Substitutions in a nanobody directed at an archaeal SCP2 domain-containing protein

The target was an SCP2 domain-containing protein from Archaea.

Target sequence: MTDLITVFEPICREVEGQIKGALGGLAGIVVKSYLPQHWIFVTETETVTFAVDSKGNASVANGTSASPDVIIGIDHKYLTEALKTRTRPSFDPKTFDLKFHTAKGRTAFNFIRKRLGL

Starting nanobody, numbered sequentially along the chain: QVQLVESGGGSVQAGGSLRLSCAASGYTFSGKFVGWFRQAPGKEREGVAALFAGSGNTYYADSVKGRFTVSLDNAKNTVYLQMNSLKPEDTALYYCAAATTGVTEDNILNAEYYWGQGTQVTVSA

Structure prediction before any mutation:
């Protein structure tokens, strides 16, 4: 089973490129209003935090954040498949629970979730 | 061919006002994502004000909130930037930009733009 750090690495590079590109254009005003972001993914075997800072740098690390915007409880297999394909898997997740801790987190997650297969 | 032409720039003393205009040919602003950015010499471009013309939602850089207003006159197919309480820090080349396709907040990261040539705004102390 591939670990979440490995699965998220290409996601981080892709997100970073898209956000930094947008920050240089007219969309930057819109995008800046939602940064920074800390999303905690909790699975049955591992927990990681996906983060984007105010300059658009994306990262993933083991563990939680003291100031999360979104906490996503989701089974590892479903999450891994969604992120690898960027599409909703053909099977249902065993667990899928969303907890929004900030208003900007709720908005940002709803804008991006379909791109991640979620 | 799409062409965006800015006008209304000039020199003004601090505390003054200017209104920039952006007229389009080959492009209709109604229902589109449009707005203004600026660049001072030796500095990075920054977004100033944006309008989702379909929803009416507007966004402003923190440095201009409460002083600048973006608007659209559909009949004249012209986007405006009303700039009040101008400061020397507002000195820059101001550009109009318009998304090439329909854009909402949901697909904002994929937006591409037509750009104008810019109009100079100079604010003296």
């Amino acid at each position: 089973m591939t670990d979440l750090i490995t699965v998220f690495e290409p996601i981080c590079r892709e997100v970073e490129g898209q956000i930094k590109g947008a920050l240089g254009g007219l969309a930057g005003i819109v995008v800046k209003s939602y940064l920074p972001q800390h999303w905690i993914f909790v699975t049955e075997t591992e927990t990681v935090t996906f983060a984007v800072d105010s300059k658009g740098n994306a990262s993933v690390a083991n563990g939680t954040s003291a100031s999360p915007d979104v906490i996503i409880g989701i089974d590892h297999k479903y999450l891994t498949e969604a992120l690898k394909t960027r599409t909703r898997p053909s099977f249902d997740p065993k667990t899928f629970d969303l907890k929004f801790h900030t208003a900007k987190g709720r908005t940002a997650f709803n804008f991006i979730r379909k791109r991640l297969g979620l | 061919q799409v062409q965006l032409v800015e006008s209304g720039g000039g020199s003004v003393q601090a505390g003054g006002s200017l209104r920039l205009s952006c007229a389009a040919s080959g492009y209709t602003f109604s229902g589109k994502f449009v707005g203004w950015f600026r660049q001072a010499p030796g500095k990075e471009r920054e977004g100033v004000a944006a309008l989702f013309a379909g929803s009416g939602n507007t966004y402003y850089a923190d440095s201009v909130k409460g002083r600048f207003t973006v608007s659209l006159d559909n009949a004249k197919n012209t986007v405006y930037l009303q700039m009040n309480s101008l400061k020397p820090e507002d000195t820059a080349l101001y550009y109009c930009a318009a998304a090439t396709t329909g854009v909402t907040e949901d697909n904002i990261l994929n937006a591409e733009y037509y750009w104008g040539q810019g109009t100079q705004v100079t604010v003296s102390a």

All structures were predicted, and every outcome came from comparing computed interfaces rather than from measurement.

1. The first mutant combined three CDR3 substitutions: E to I at position 105, L to S at position 109 and Y to M at position 113. With these present, the binder's hold was predicted to loosen, and the starting design remained the parent sequence. M113 still lay against target L26 but lacked the tyrosine's hydrogen bond to the backbone of target A27. Residue 105 moved from target F111 to Y34, and S109 no longer grazed target Q18 and V31. Binder F37 and W115 replaced F33 and A50 against target L26, and binder D106 gained a salt bridge to target K114, apparently without offsetting the losses.

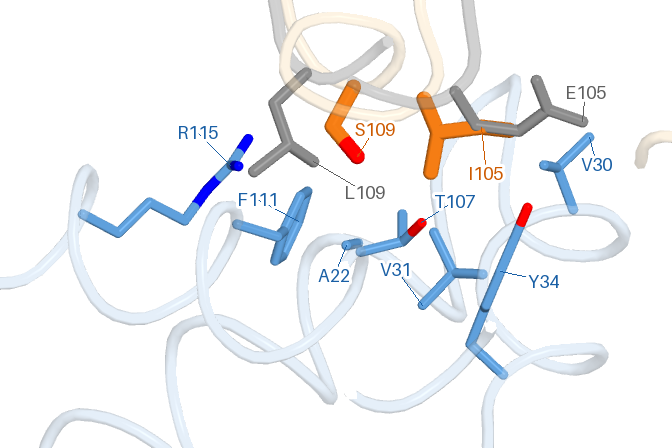
L to S at position 109 and E to I at position 105 near target A22, Y34, F111 and R115, with the old binder laid onto the new pose, old side chains gray, new ones orange and target residues blue. The close-ups each come from a single predicted structure, whose polar contacts are dashed; the text follows the consensus of the predictions, so the two can differ.

2. The mutant with E to V at position 105 was predicted to bind about as well as the parent sequence and was not retained. Valine rested against target F111 just as glutamate had, suggesting that this CDR3 contact relied on the side chain's hydrocarbon portion and did not need its charge.

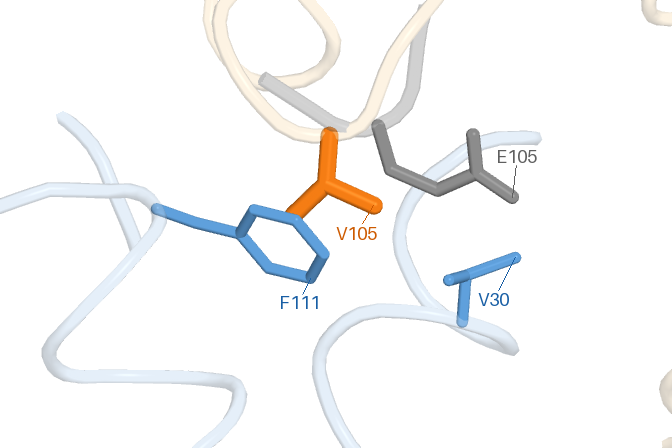
E to V at position 105, with target V30 and F111.

3. Carrying V to M at position 34, in CDR1, the binder was expected to bind much as before. Both side chains only brushed target L26. Binder F37 gained contact with target G25 and L26, and binder I108 with target F111, but these additions brought no evident benefit, and valine was kept.

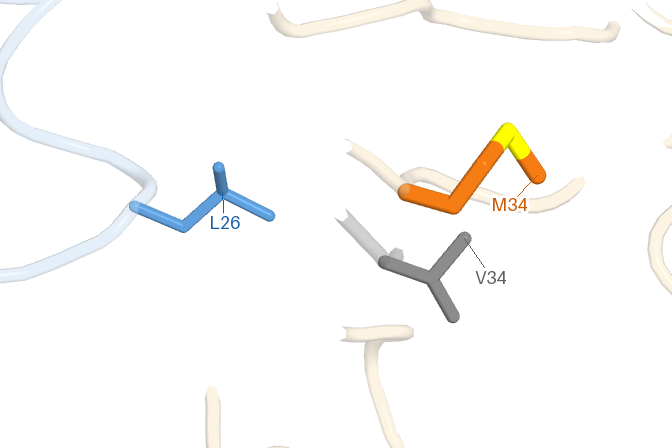
V to M at position 34, with target L26.

4. In the mutant with A to L at position 50, E to W at position 105 and Y to M at position 113, the modelled hold was weaker. In the parent sequence, A50 of CDR2 sat against target L26 and I29, E105 met target F111, and Y113 engaged target L26 and A27. The mutant could not be placed reliably, so its contacts were unknown, and it was discarded. Crowding by the larger side chains or loss of the Y113 hydrogen bond might have contributed.

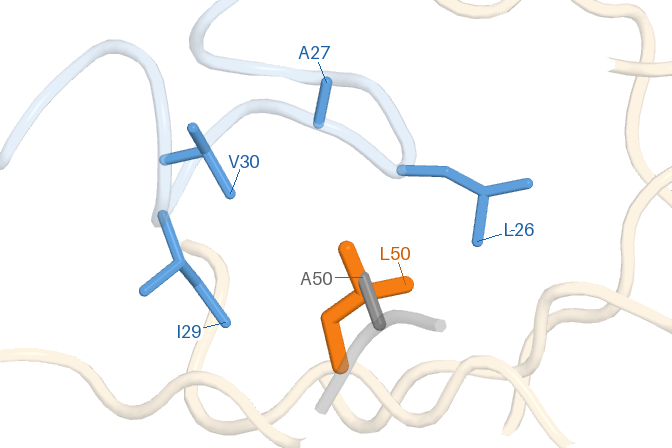
A to L at position 50, with target L26, A27, I29 and V30.

5. The CDR3 substitution I to V at position 108 was computed to be favorable for binding, and this mutant became the parent sequence. Valine, also branched but one carbon smaller, preserved the contact with target A27. Binder L109 now settled against target V31, while binder F33 lost contact with target A27. The smaller side chain may have let the loop fit more closely against this nonpolar stretch of helix.

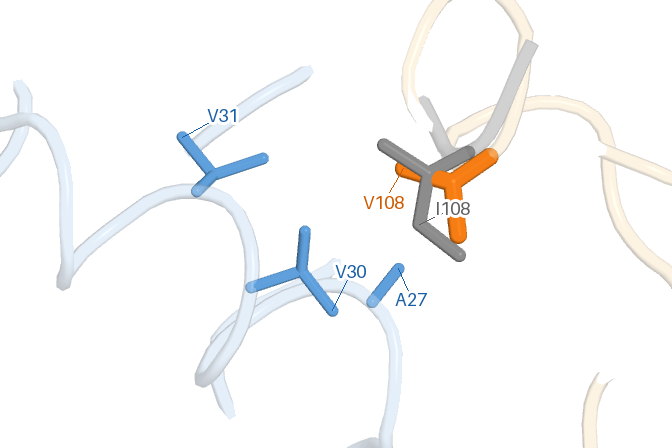
I to V at position 108, with target A27, V30 and V31.

6. With S to T at position 55, the binder's hold was predicted to stay about level. Neither residue made a lasting contact with the target from this CDR2 site, so threonine's extra methyl group presumably had nothing to lie against. The substitution was not carried forward.

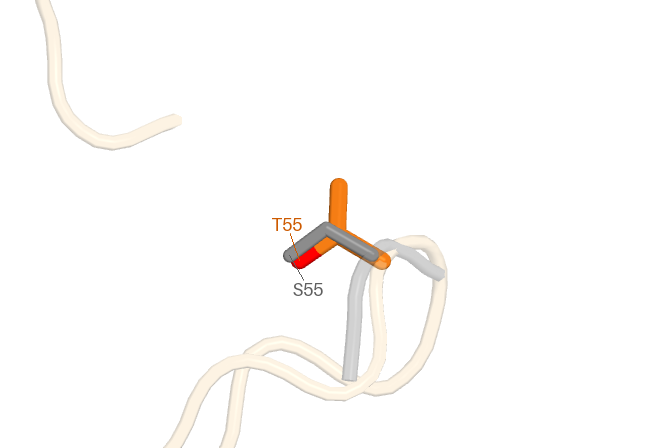
S to T at position 55, with no target residue close enough to draw.

7. Set against the parent sequence, the mutant with G to R at position 54 had about the same predicted affinity and was not adopted. Despite its length and charge, arginine found no stable partner on the target from this CDR2 position, and glycine had had none either. A hydrogen bond from binder framework residue R45 to the backbone of target G24 disappeared at no apparent cost.

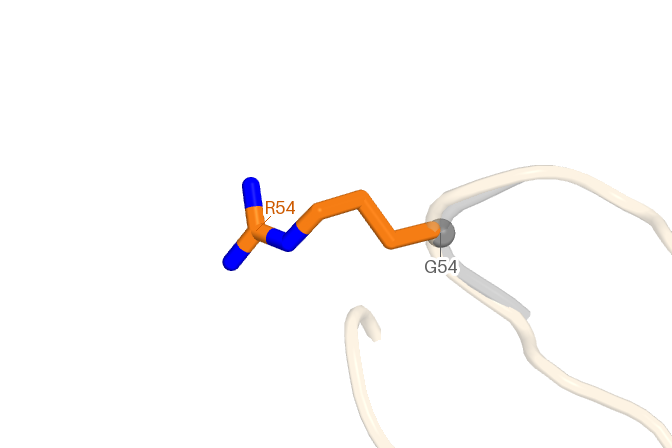
G to R at position 54, with no target residue within drawing range.

8. Given G to D at position 102, the binder was expected to engage the target about as readily as before. This CDR3 position had no consistent target contact with either residue, which probably explained why an added negative charge mattered little. The parent sequence was left unchanged.

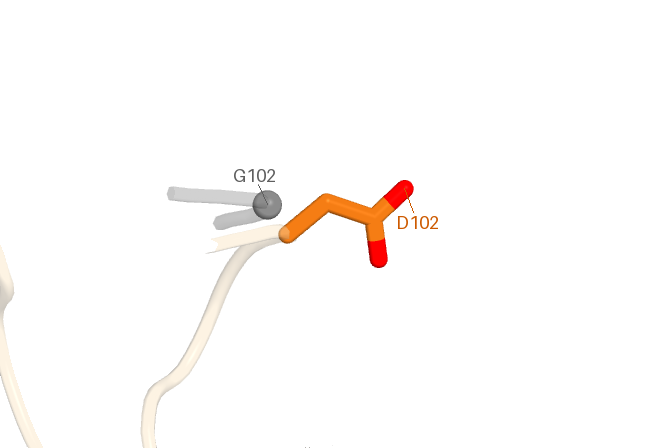
G to D at position 102, with no target residue near enough to show.

9. In the mutant with F to I at position 52, Y to E at position 59 and D to E at position 106, the predicted hold was far weaker, and the parent sequence stood. Binder F52 had lain against target V30, and D106 against target F111. Y59, in CDR2 like F52, had covered target I29, V30, S33 and Y34 and formed a hydrogen bond to that tyrosine. No dependable arrangement emerged for the mutant. Removing two aromatic rings and bringing a carboxylate to a largely nonpolar patch was a plausible cause, although the three effects could not be separated.

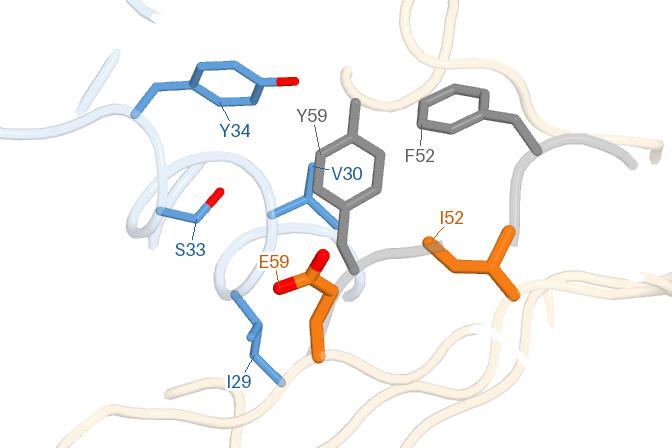
Y to E at position 59 and F to I at position 52, with target I29, V30, S33 and Y34.

10. Together, V to S at position 34, Y to D at position 59 and E to G at position 105 were computed to be highly unfavorable for binding, and none was kept. The mutant's position on the target was uncertain. A short, charged aspartate seemed unlikely to cover the helical surface that binder Y59 had occupied. Glycine also removed the side chain that had met target F111, and serine replaced a valine that had only skimmed target L26.

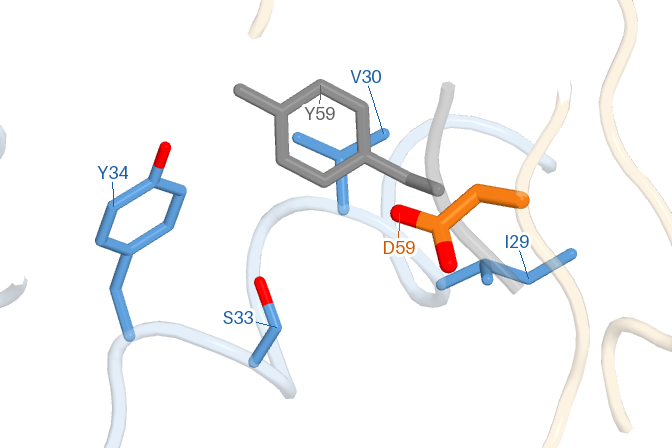
Y to D at position 59, with target I29, V30, S33 and Y34.

11. When V to M at position 34, Y to R at position 59 and E to F at position 105 were present, the hold was predicted to loosen greatly. The model gave no trustworthy complex, and the mutant was dropped. Because M34 had been tolerated alone in the starting design, the other two substitutions were the likelier causes. Flexible, charged arginine may have replaced the flat ring of binder Y59 poorly, or phenylalanine may have been too bulky beside target F111.

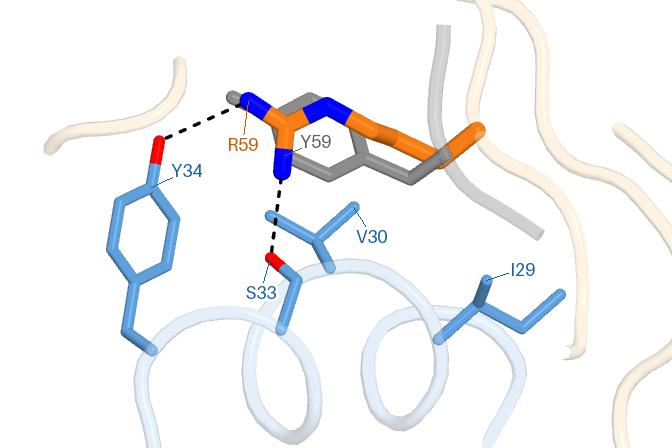
Y to R at position 59, with target I29, V30, S33 and Y34.

12. The mutant with G to R at position 54, G to D at position 102 and N to G at position 110 was predicted to bind more tightly than the parent sequence, which it replaced. Binder R54 and D102 made no persistent target contact, and G110 in CDR3, like the asparagine before it, only grazed target R115. Elsewhere, binder E105 shifted from target F111 to Y34, and binder D106 exchanged its packing against target F111 for packing and a hydrogen bond with the target's own N110. Glycine's backbone freedom may have allowed CDR3 to resettle. The other two substitutions had each been neutral alone, but G110 was not tested separately, so a joint effect remained possible.

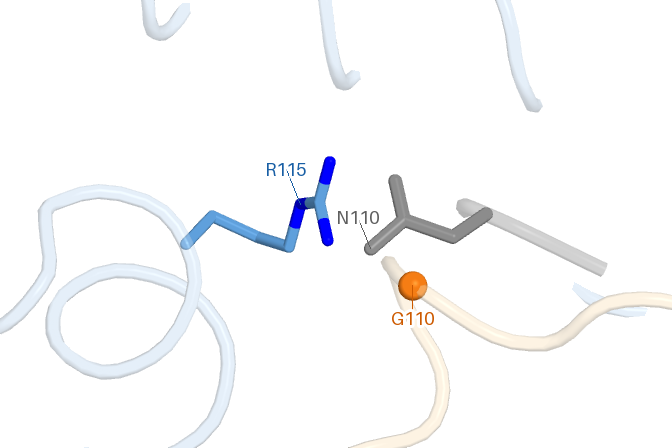
N to G at binder position 110, with target R115.

13. Bearing F to Y at position 52, Y to F at position 59 and E to K at position 105, the binder was expected to bind far less readily, and the mutant was set aside. Y52 lost the steady contact with target V30. F59 kept V30 but gave up target S33 and Y34, including the hydrogen bond, while K105 lay against target F111 instead of Y34. Binder A50 lost target I29, F33 slipped from target V30 to A27, and D106 lost its hydrogen bond to target N110, although binder F37 gained target G24 and G25. The placement of a hydroxyl group on the CDR2 rings thus seemed to matter, though the charge reversal at position 105 could also have been responsible.

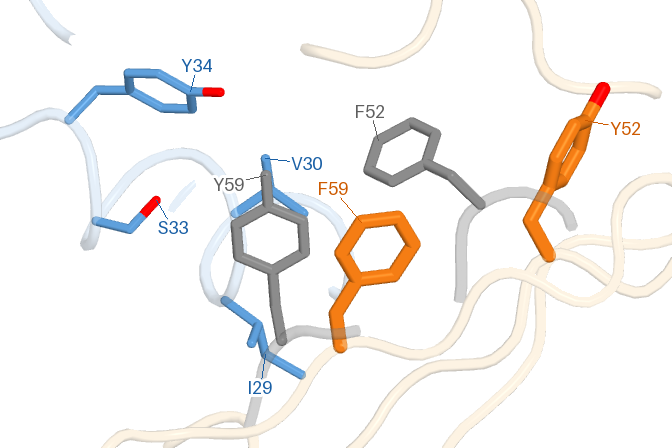
Y to F at position 59 and F to Y at position 52, with target I29, V30, S33 and Y34.

14. In the mutant with F to M at position 52, D to K at position 106 and L to V at position 109, the computed hold was much weaker, and the parent sequence was retained. M52 still touched target V30. K106 lost the aspartate's hydrogen bonds to target N110 and the F111 backbone, instead resting on F111 and bonding through its own backbone to target R115. Whereas L109 had spanned target Q18, I19, F111 and R115, the shorter valine reached only Q18 and A22. Binder Y59, A97 and V108 also lost their packing against target Y34, L26 and F111, respectively. New contacts from binder A50 to target L26 and from binder E105 to target F111 apparently did not compensate for a poorer CDR3 fit.

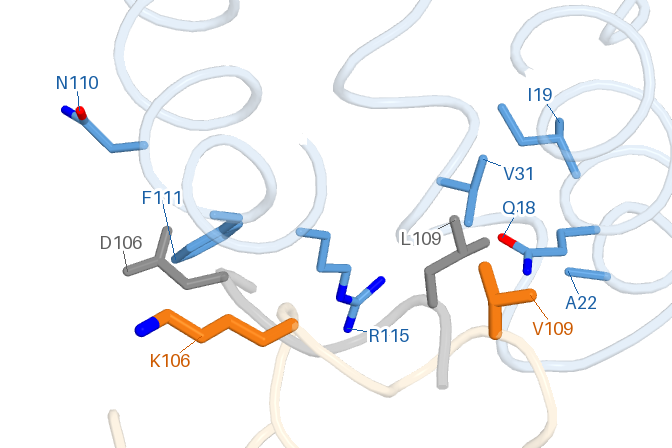
L to V at position 109 and D to K at position 106, with target Q18, I19, A22, N110, F111 and R115.

15. The combination of Y to N at position 59, D to P at position 106 and Y to W at position 113 was predicted to be strongly unfavorable for binding and was not kept. Without a reliable model of the complex, only the old contacts offered clues. Asparagine lacked the ring that had covered target V30, S33 and Y34. Proline, with neither a carboxylate nor a backbone NH, was ill suited to the hydrogen bonding at target N110 and F111, and tryptophan might not have preserved the bond to target A27.

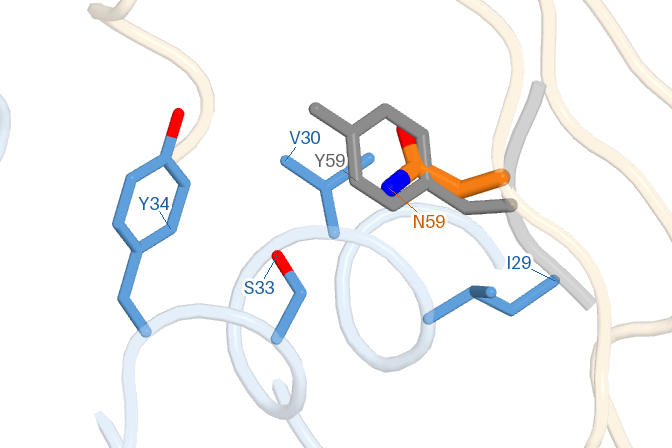
Y to N at position 59, with target I29, V30, S33 and Y34.

16. With Y to L at position 59, G to L at position 110 and Y to R at position 113, the hold was expected to loosen sharply, and the parent sequence stood. This mutant, too, could not be positioned with confidence. L59 could offer no side-chain hydrogen bond to target Y34, and R113 brought a charge to a site that had faced nonpolar target L26. Leucine at binder position 110, near target R115, may also have restricted the loop.

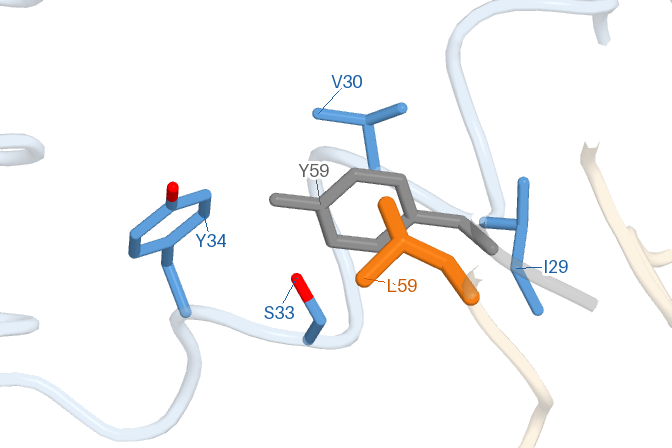
Y to L at position 59, with target I29, V30, S33 and Y34.

17. Compared with the parent sequence, the mutant with T to R at position 100 was predicted to bind about equally well. Neither side chain engaged the target steadily from this part of CDR3, consistent with the lack of effect, and threonine was retained.

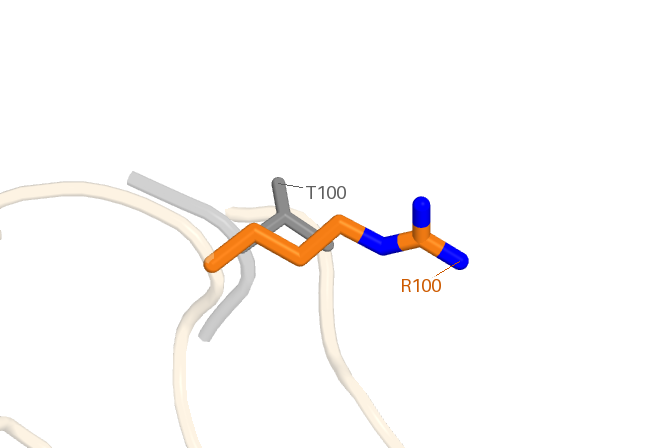
T to R at position 100, with no target residue close enough to draw.

The best design overall was mutant 12, which carried G to R at position 54, G to D at position 102, I to V at position 108 and N to G at position 110. It was predicted to bind far better than the starting nanobody, and its interface was modelled with confidence.

Final sequence: QVQLVESGGGSVQAGGSLRLSCAASGYTFSGKFVGWFRQAPGKEREGVAALFARSGNTYYADSVKGRFTVSLDNAKNTVYLQMNSLKPEDTALYYCAAATTDVTEDNVLGAEYYWGQGTQVTVSA

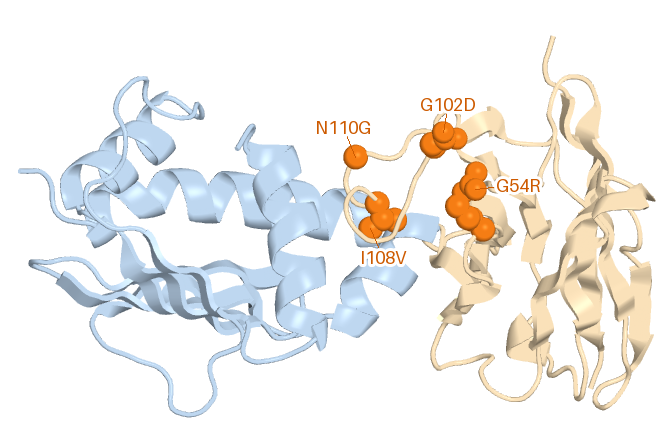
The whole final complex, with the target pale blue, the binder pale orange and the side chains that differ from the start as orange spheres.

The predictions favored a binder that covered the target's nonpolar L26, A27, I29 and V30 with aromatic and small aliphatic side chains: F33, F52 and Y113, together with A50, A97 and V108. Valine was preferred to isoleucine at position 108, the only gain traced to a single substitution. Tyrosine suited positions 59 and 113, where it combined packing with hydrogen bonds to target Y34 and the A27 backbone, respectively. Beside this patch, the favored design used a short polar side chain, D106, to bond with target N110, and a leucine, L109, to bridge target Q18, I19, F111 and R115.

The predictions argued against replacing binder Y59, since every mutant that did so fared far worse, whether the replacement was charged, polar, aliphatic or aromatic. They also disfavored mutants that altered F52, D106 or Y113, shortened L109 or enlarged A50, although all these substitutions, like those at position 59, came in combinations. Single substitutions at positions 34, 54, 55, 100, 102 and 105 made little difference. Overall, the predictions favored keeping the aromatic contacts and their hydrogen bonds intact, keeping new charges off the nonpolar patch, and making only small adjustments to the fit of CDR3.